Client: A tyrosine on a helix sits at the heart of this site on YoeB, a putative mRNA interferase from the Bacteroidota/Chlorobiota group.

The target is: MYEVIPTKQALEDIESFRRAGDKASLKKIYALIEELYEHPYTGTGKPEPLKDNWSGYWSRRINKKDRLIYAVEEERVIVTVVQAKEHYGDK

My starting nanobody is: QLQLVESGGGLVQAGGSMRLSCAASGSIFGKAMGWHRQAPGKQRELVAAIVAGITMYDDSVKGRFTISRDNTKNTVYLQMNSLKVEDTAVYYCARLLASDDDADWYWGQGTQVTVSS

Computed backbone of the complex, before any changes:
Amino acid sequence: MYEVIPTKQALEDIESFRRAGDKASLKKIYALIEELYEHPYTGTGKPEPLKDNWSGYWSRRINKKDRLIYAVEEERVIVTVVQAKEHYGDK
Amino acid sequence: QLQLVESGGGLVQAGGSMRLSCAASGSIFGKAMGWHRQAPGKQRELVAAIVAGITMYDDSVKGRFTISRDNTKNTVYLQMNSLKVEDTAVYYCARLLASDDDADWYWGQGTQVTVSS
């Protein structure tokens, strides 16, 4: 089992869904975090490794446009969630 | 069968503190847990949630409320400090139940919190 740690950006992204009343995305995010805790490379949301300036990171789909972006440190058994919302121009 | 039983509610003066407890009949280890509340005439709203060490709070309670859990006792807590009359509501413990297609909250029966001025 992995320790799952959010960055400040990830917490702000998740909070933005709550403030907007997007209950479906929040529930999906919580379900994805449950999966990351036990199996970070498999599960729902079409887990896939990212490339280019996100090389070393993984994604899971939250909704049509937003992704949960995370890194896995196997040596430390840690998953770091770095963002949970699409940020246009940040790719 | 999952059962969530809230306790610790009651009457408290504004500015006071109160701790709510939620006993779960099954393991909560690694599961998303939360507290929701419903004030008279309002919709039920998420107050605090915890999953895998990540906590989230509604803006109206940040800095005043703390969610925590004891996995060995299958218990979730809500510590409420600096209580305001606006915090008066029925507070519900909740566990996220995920299926292949969906996830939704399963609610306890609730405990009344009344904050008097």
């Amino acid at each position: 089992m992995y320790e799952v740690i959010p960055t400040k950006q990830a917490l702000e992204d998740i909070e933005s869904f709550r403030r907007a009343g997007d209950k479906a995305s929040l529930k999906k995010i919580y379900a994805l975090i449950e999966e990351l805790y036990e199996h970070p490379y498999t599960g729902t949301g079409k887990p896939e490794p990212l490339k280019d300036n996100w090389s070393g990171y993984w994604s899971r789909r939250i909704n049509k446009k937003d992704r949960l972006i995370y890194a896995v440190e196997e040596e430390r058994v840690i998953v770091t969630v770095v963002q949970a919302k699409e940020h246009y121009g940040d790719k | 069968q999952l059962q969530l039983v809230e306790s610790g509610g009651g009457l408290v003066q504004a500015g006071g503190s109160m701790r709510l407890s939620c006993a779960a009949s099954g393991s909560i280890f690694g599961k998303a847990m939360g507290w929701h509340r419903q004030a008279p005439g309002k919709q039920r709203e998420l107050v605090a949630a915890i999953v895998a060490g990540i906590t989230m709070y509604d803006d109206s309670v940040k800095g005043r409320f703390t969610i925590s859990r004891d996995n060995t006792k299958n218990t979730v807590y809500l510590q409420m400090n600096s209580l305001k009359v606006e915090d008066t509501a029925v507070y519900y413990c909740a566990r996220l139940l995920a299926s292949d297609d969906d996830a939704d909250w399963y609610w306890g029966q609730g405990t009344q919190v009344t904050v008097s001025s």

How do they meet?

Consultant: Numbering each chain sequentially, that tyrosine is target Y30, surrounded by binder A32 in CDR1, A49, V51 and M56 in CDR2, and L96 and W105 in CDR3. Target E15, R18, R19 and K27 form salt bridges with the binder. These structures and binding effects, however plausible, are predictions rather than measurements.

Client: Should I prioritize F29→W + T55→F + D58→E when choosing binders to make?

Consultant: No particular reason; predicted binding is about the same. Binder W29 lies against target M1 and Y37 as phenylalanine does, and position 55 still has no steady partner. E58 loses the salt bridge to target R18, perhaps offset by new CDR2 contacts with target Y37 and I14. The starting design remains our reference.

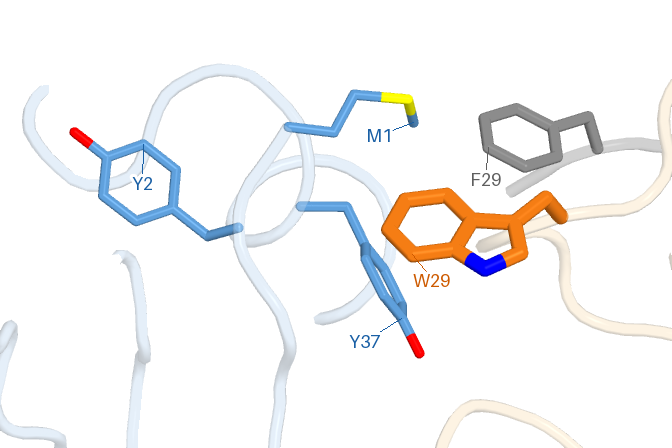
F29→W, with the old side chain gray, the new one orange, and target M1, Y2 and Y37 blue. These views use one predicted model apiece and draw its polar contacts as dashes; only those that persist from model to model count as bonds in the text.

Client: Does Y57→R leave binding intact?

Consultant: No, it impairs predicted binding. The original CDR2 tyrosine only grazes target E15 and R18, and the variant has no reliable placement, so contacts don't explain the loss.

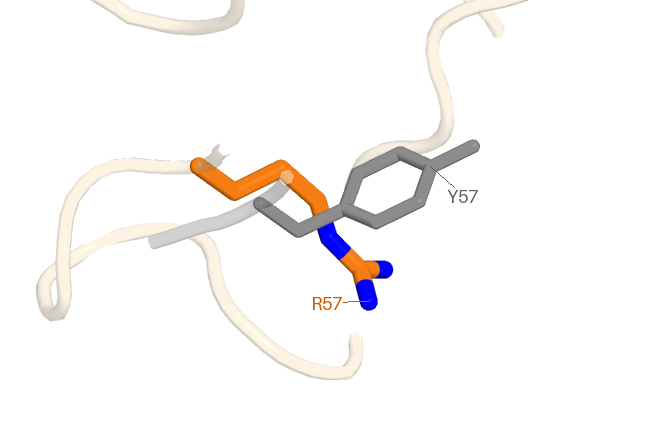
Y57→R, with no target residue near enough to draw.

Client: Would L96→D likely compromise the binder's hold?

Consultant: Yes, a weaker hold is expected. The leucine rests against target K27, Y30 and A31, while aspartate yields no convincing pose. Burying a charge on that largely nonpolar patch is probably costly.

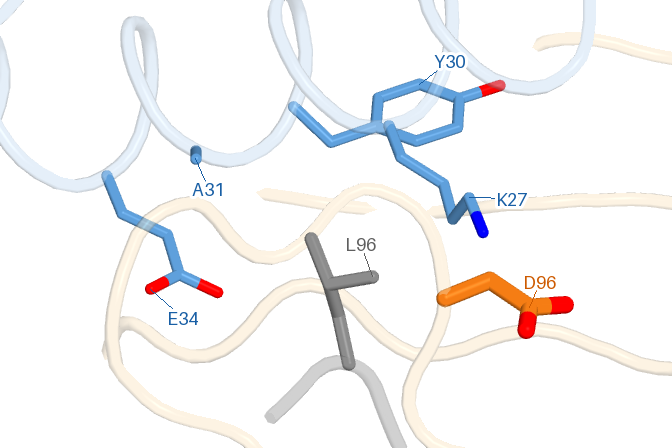
L96→D overlaid on the reference pose, beside target K27, Y30, A31 and E34.

Client: Could A52→S give a tighter hold?

Consultant: No, the modelled hold stays similar, and the reference stands. This CDR2 alanine touches target V4; serine only brushes V4 and I33, suggesting that the original contact contributes little.

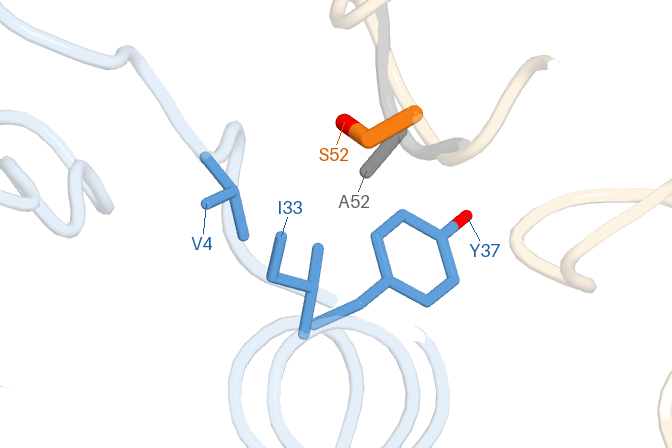
A52→S beside target V4, I33 and Y37.

Client: Would you keep the Y57→W + L96→I variant or drop it?

Consultant: Drop it; predicted binding suffers, and the pose becomes uncertain. Isoleucine branches closer to the backbone than leucine and may fit target K27, Y30 and A31 less well, but the bulky tryptophan could also be responsible.

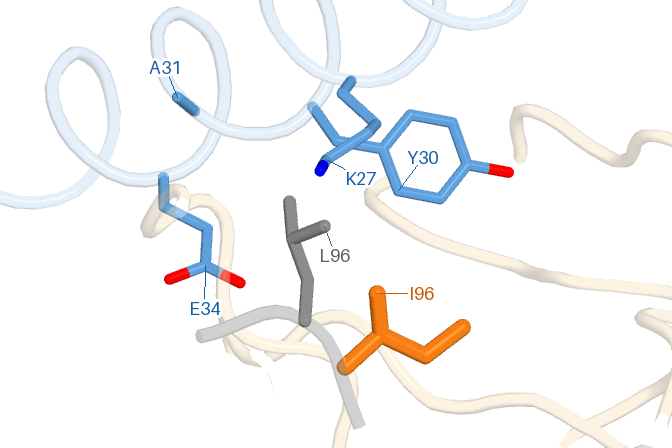
L96→I beside target K27, Y30, A31 and E34.

Client: Does F29→I + A103→V deserve priority?

Consultant: Yes; predicted binding rises, making this the reference. In CDR3, V103 keeps the backbone hydrogen bond to target K27 and adds packing against K27 and A31. In CDR1, I29 retains target Y37 but leaves M1, while binder K31 gains a salt bridge to target E34. Valine's extra nonpolar surface plausibly helps, though neither substitution is isolated.

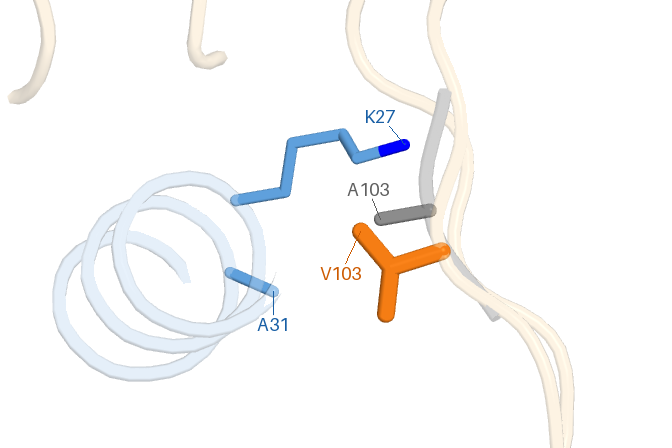
A103→V beside target K27 and A31.

Client: Is binding preserved with G30→S + Y57→F?

Consultant: No, it is predicted to weaken. Binder S30 reaches target M1, Y37 and E38, where glycine offers little. However, position 57 loses its backbone hydrogen bond to target R18, and binder K31 loses its bridges to target E34 and E38. Those losses may outweigh the gains.

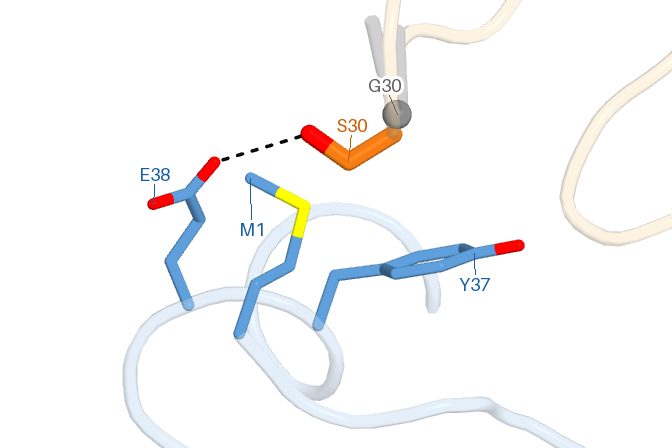
G30→S beside target M1, Y37 and E38.

Client: Is K31→R likely to compromise the hold?

Consultant: Yes, the computed hold loosens. Arginine still pairs with target E34 and E38, but lysine's packing against E34 disappears, as does binder R95's bridge to that glutamate. The broader charged group may disturb its neighbors.

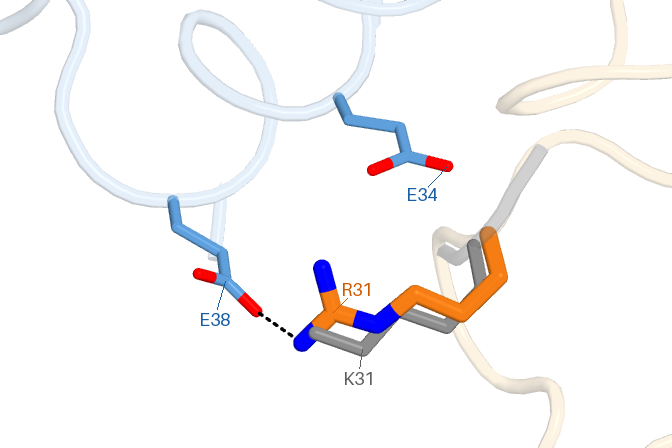
K31→R beside target E34 and E38.

Client: Could A32→N + A52→W tighten the hold?

Consultant: No, a far looser hold is predicted, with no dependable pose. In the reference, binder A32's backbone hydrogen-bonds to target E34, and binder A52 nestles against target V4 and Y37. Enlarging either alanine could crowd the interface.

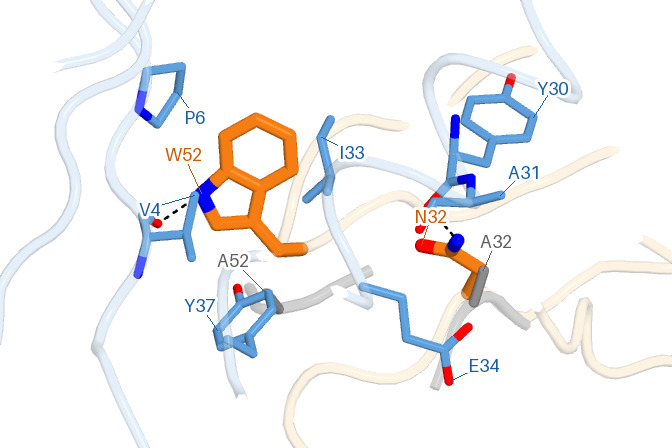
A32→N + A52→W amid target residues including V4, Y30, E34 and Y37.

Client: Keep or drop G30→R + L96→E?

Consultant: Drop it; predicted binding suffers badly, and no clear placement emerges. An acid again replaces the leucine covering target K27, Y30 and A31, though arginine may also fit poorly where glycine skims target E34 and Y37.

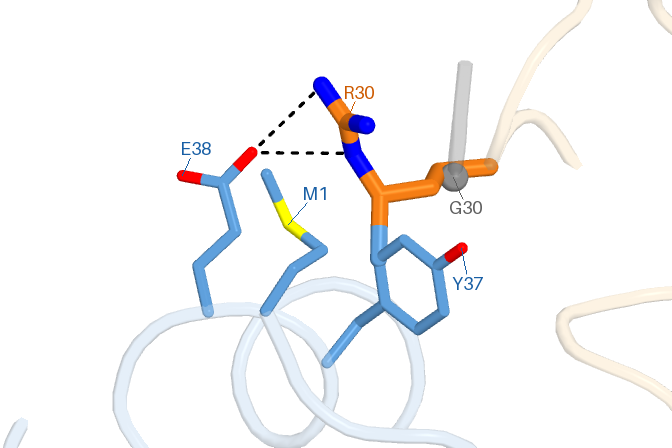
G30→R beside target M1, Y37 and E38.

Client: Should I prioritize G30→N + A52→E + M56→D?

Consultant: Yes; computed binding improves, and this becomes the reference. Binder M56 lies against target I14, E15 and Y30, whereas D56 forms a salt bridge with target R18 and a hydrogen bond with Y30, both natural partners for a carboxylate. Binder N30 gains packing against target M1 and Y37; binder E52 keeps Y37 but leaves V4. The backbone of binder V51 also bonds to Y37. No single substitution can take the credit.

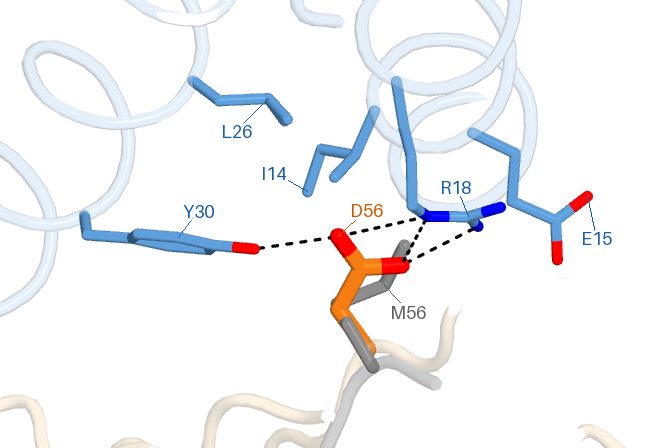
M56→D beside target I14, E15, R18, L26 and Y30.

Client: Does A32→N + D104→Q leave binding intact?

Consultant: No, it severely impairs predicted binding. Binder N32 adds hydrogen bonds to target Y30 and E34, but neutral Q104 gives up the salt bridge to target K27, and binder V51 loses target I33. Lost charge pairing, crowding at position 32, or both could be responsible.

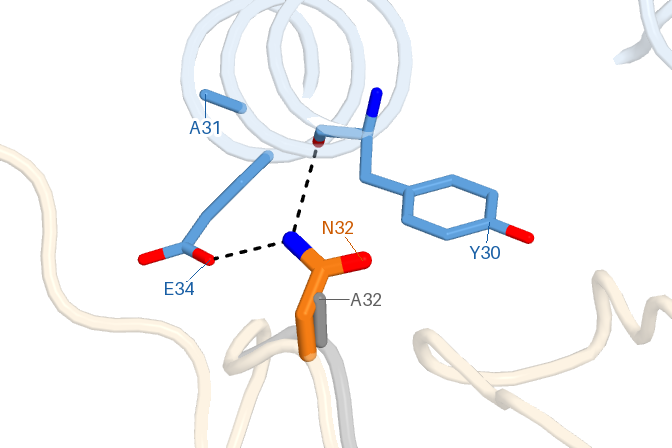
A32→N beside target Y30, A31 and E34.

Client: Would K31→R + I54→F + L96→Y compromise the hold?

Consultant: Likely so; the modelled hold weakens. Binder F54 trades target V4 for I14, Y30 and I33, but position 31 loses its bridge to target E38, and both Y96 and V103 lose contact with target A31. The larger rings may displace neighboring contacts, although K31→R is also unfavorable alone.

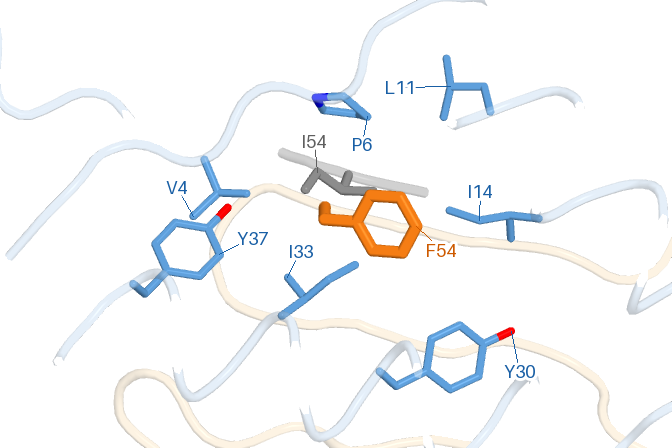
I54→F amid target residues including P6, I14, Y30 and I33.

Client: Might D56→H give a tighter hold?

Consultant: No, a much looser one is expected. Aspartate engages target R18 and Y30, while histidine gives no trustworthy pose. A larger, mostly neutral ring probably cannot replace that charge pairing.

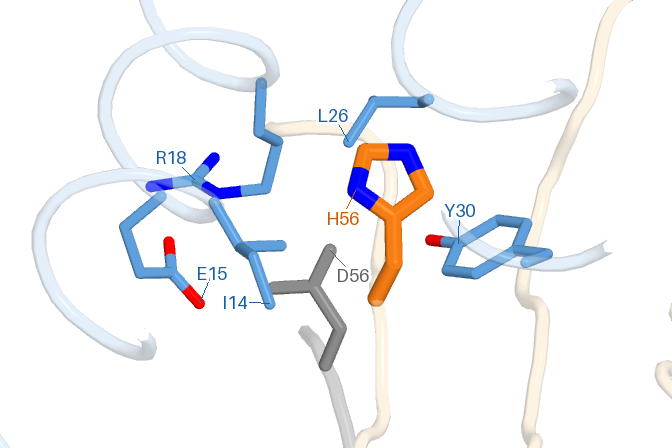
D56→H beside target I14, E15, R18, L26 and Y30.

Client: Would you keep D56→E + W105→S?

Consultant: Drop it; predicted binding falls sharply, leaving the placement unresolved. Glutamate keeps the charge but may be too long to meet target R18 and Y30 comfortably. Serine removes the ring that covers target K27 and Y30. Either could account for the loss.

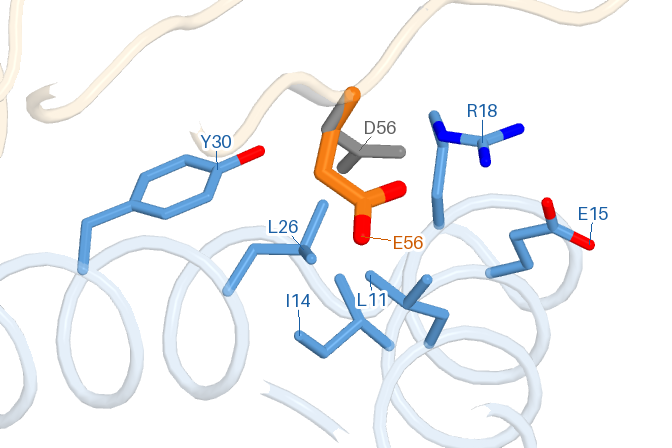
D56→E overlaid on the reference pose, near target residues including R18 and Y30.

Client: Is V51→I worth prioritizing?

Consultant: Yes; predicted binding rises, and it becomes the reference. Isoleucine preserves valine's packing against target I33 and Y37 and its backbone bond to Y37, and also reaches Y30. The extra carbon probably fills a small nonpolar gap.

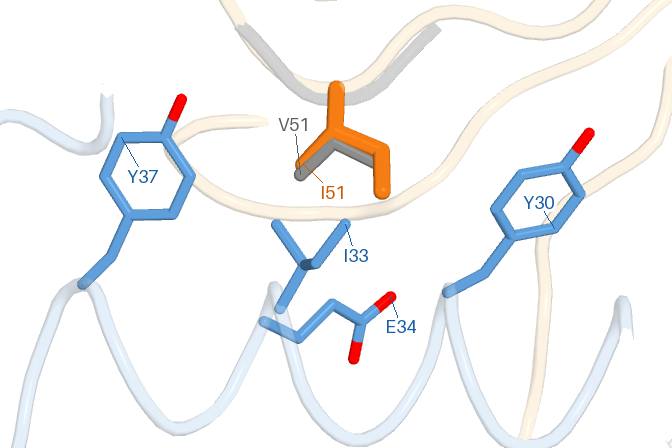
V51→I beside target Y30, I33, E34 and Y37.

Client: Does L96→F leave binding intact?

Consultant: No, predicted binding is far weaker. Phenylalanine touches target K27, Y30 and A31 just as leucine does, yet binder V103 loses A31 and binder I51 loses its backbone bond to target Y37. The rigid ring may shift how the nanobody sits.

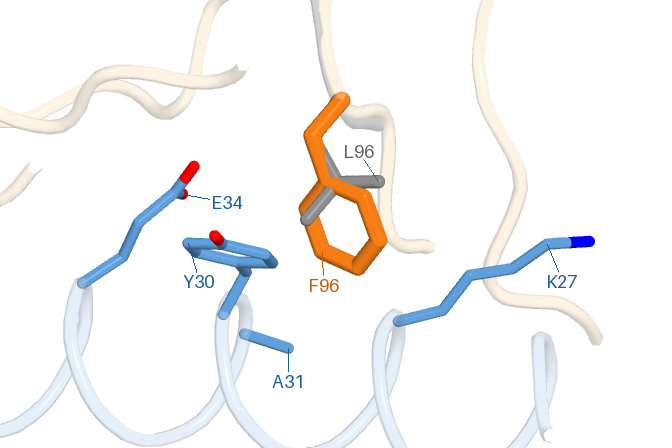
L96→F beside target K27, Y30, A31 and E34.

Client: Which design comes out best overall?

Consultant: The one carrying F29→I + G30→N + V51→I + A52→E + M56→D + A103→V, predicted to bind far better than the start, with a confidently modelled interface.

Its sequence is: QLQLVESGGGLVQAGGSMRLSCAASGSIINKAMGWHRQAPGKQRELVAAIIEGITDYDDSVKGRFTISRDNTKNTVYLQMNSLKVEDTAVYYCARLLASDDDVDWYWGQGTQVTVSS

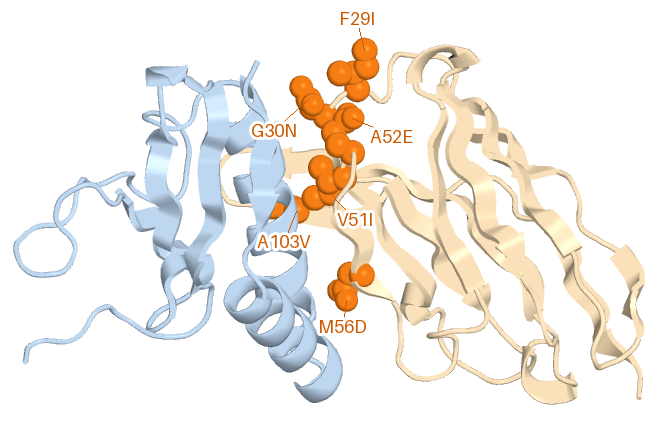
The final complex, with the target pale blue, the binder pale orange and the substituted side chains as orange spheres.

Client: So what does this target want from a binder?

Consultant: The predictions favor closely fitted nonpolar side chains along the helix bearing target Y30. Binder I51 spans Y30, I33 and Y37, while binder L96, V103 and W105 cover the patch around K27, Y30 and A31. Single substitutions support I51 and L96 most directly.

Around that core, they favor complementary charges: binder D56 facing target R18, binder D59 facing R18 and R19, binder K62 facing E15, and binder D104 facing K27. Positions 59 and 62 are never varied, so their case rests on contacts alone. At the edges, binder N30 meets target M1, Y37 and E38, and binder K31 and Y57 look worth retaining.

They disfavor an acid or an aromatic ring at binder position 96, histidine at 56, and arginine at 31 or 57. Less certainly, because the substitutions come in combinations, they argue against enlarging A32, lengthening D56, neutralizing D104 or shrinking W105.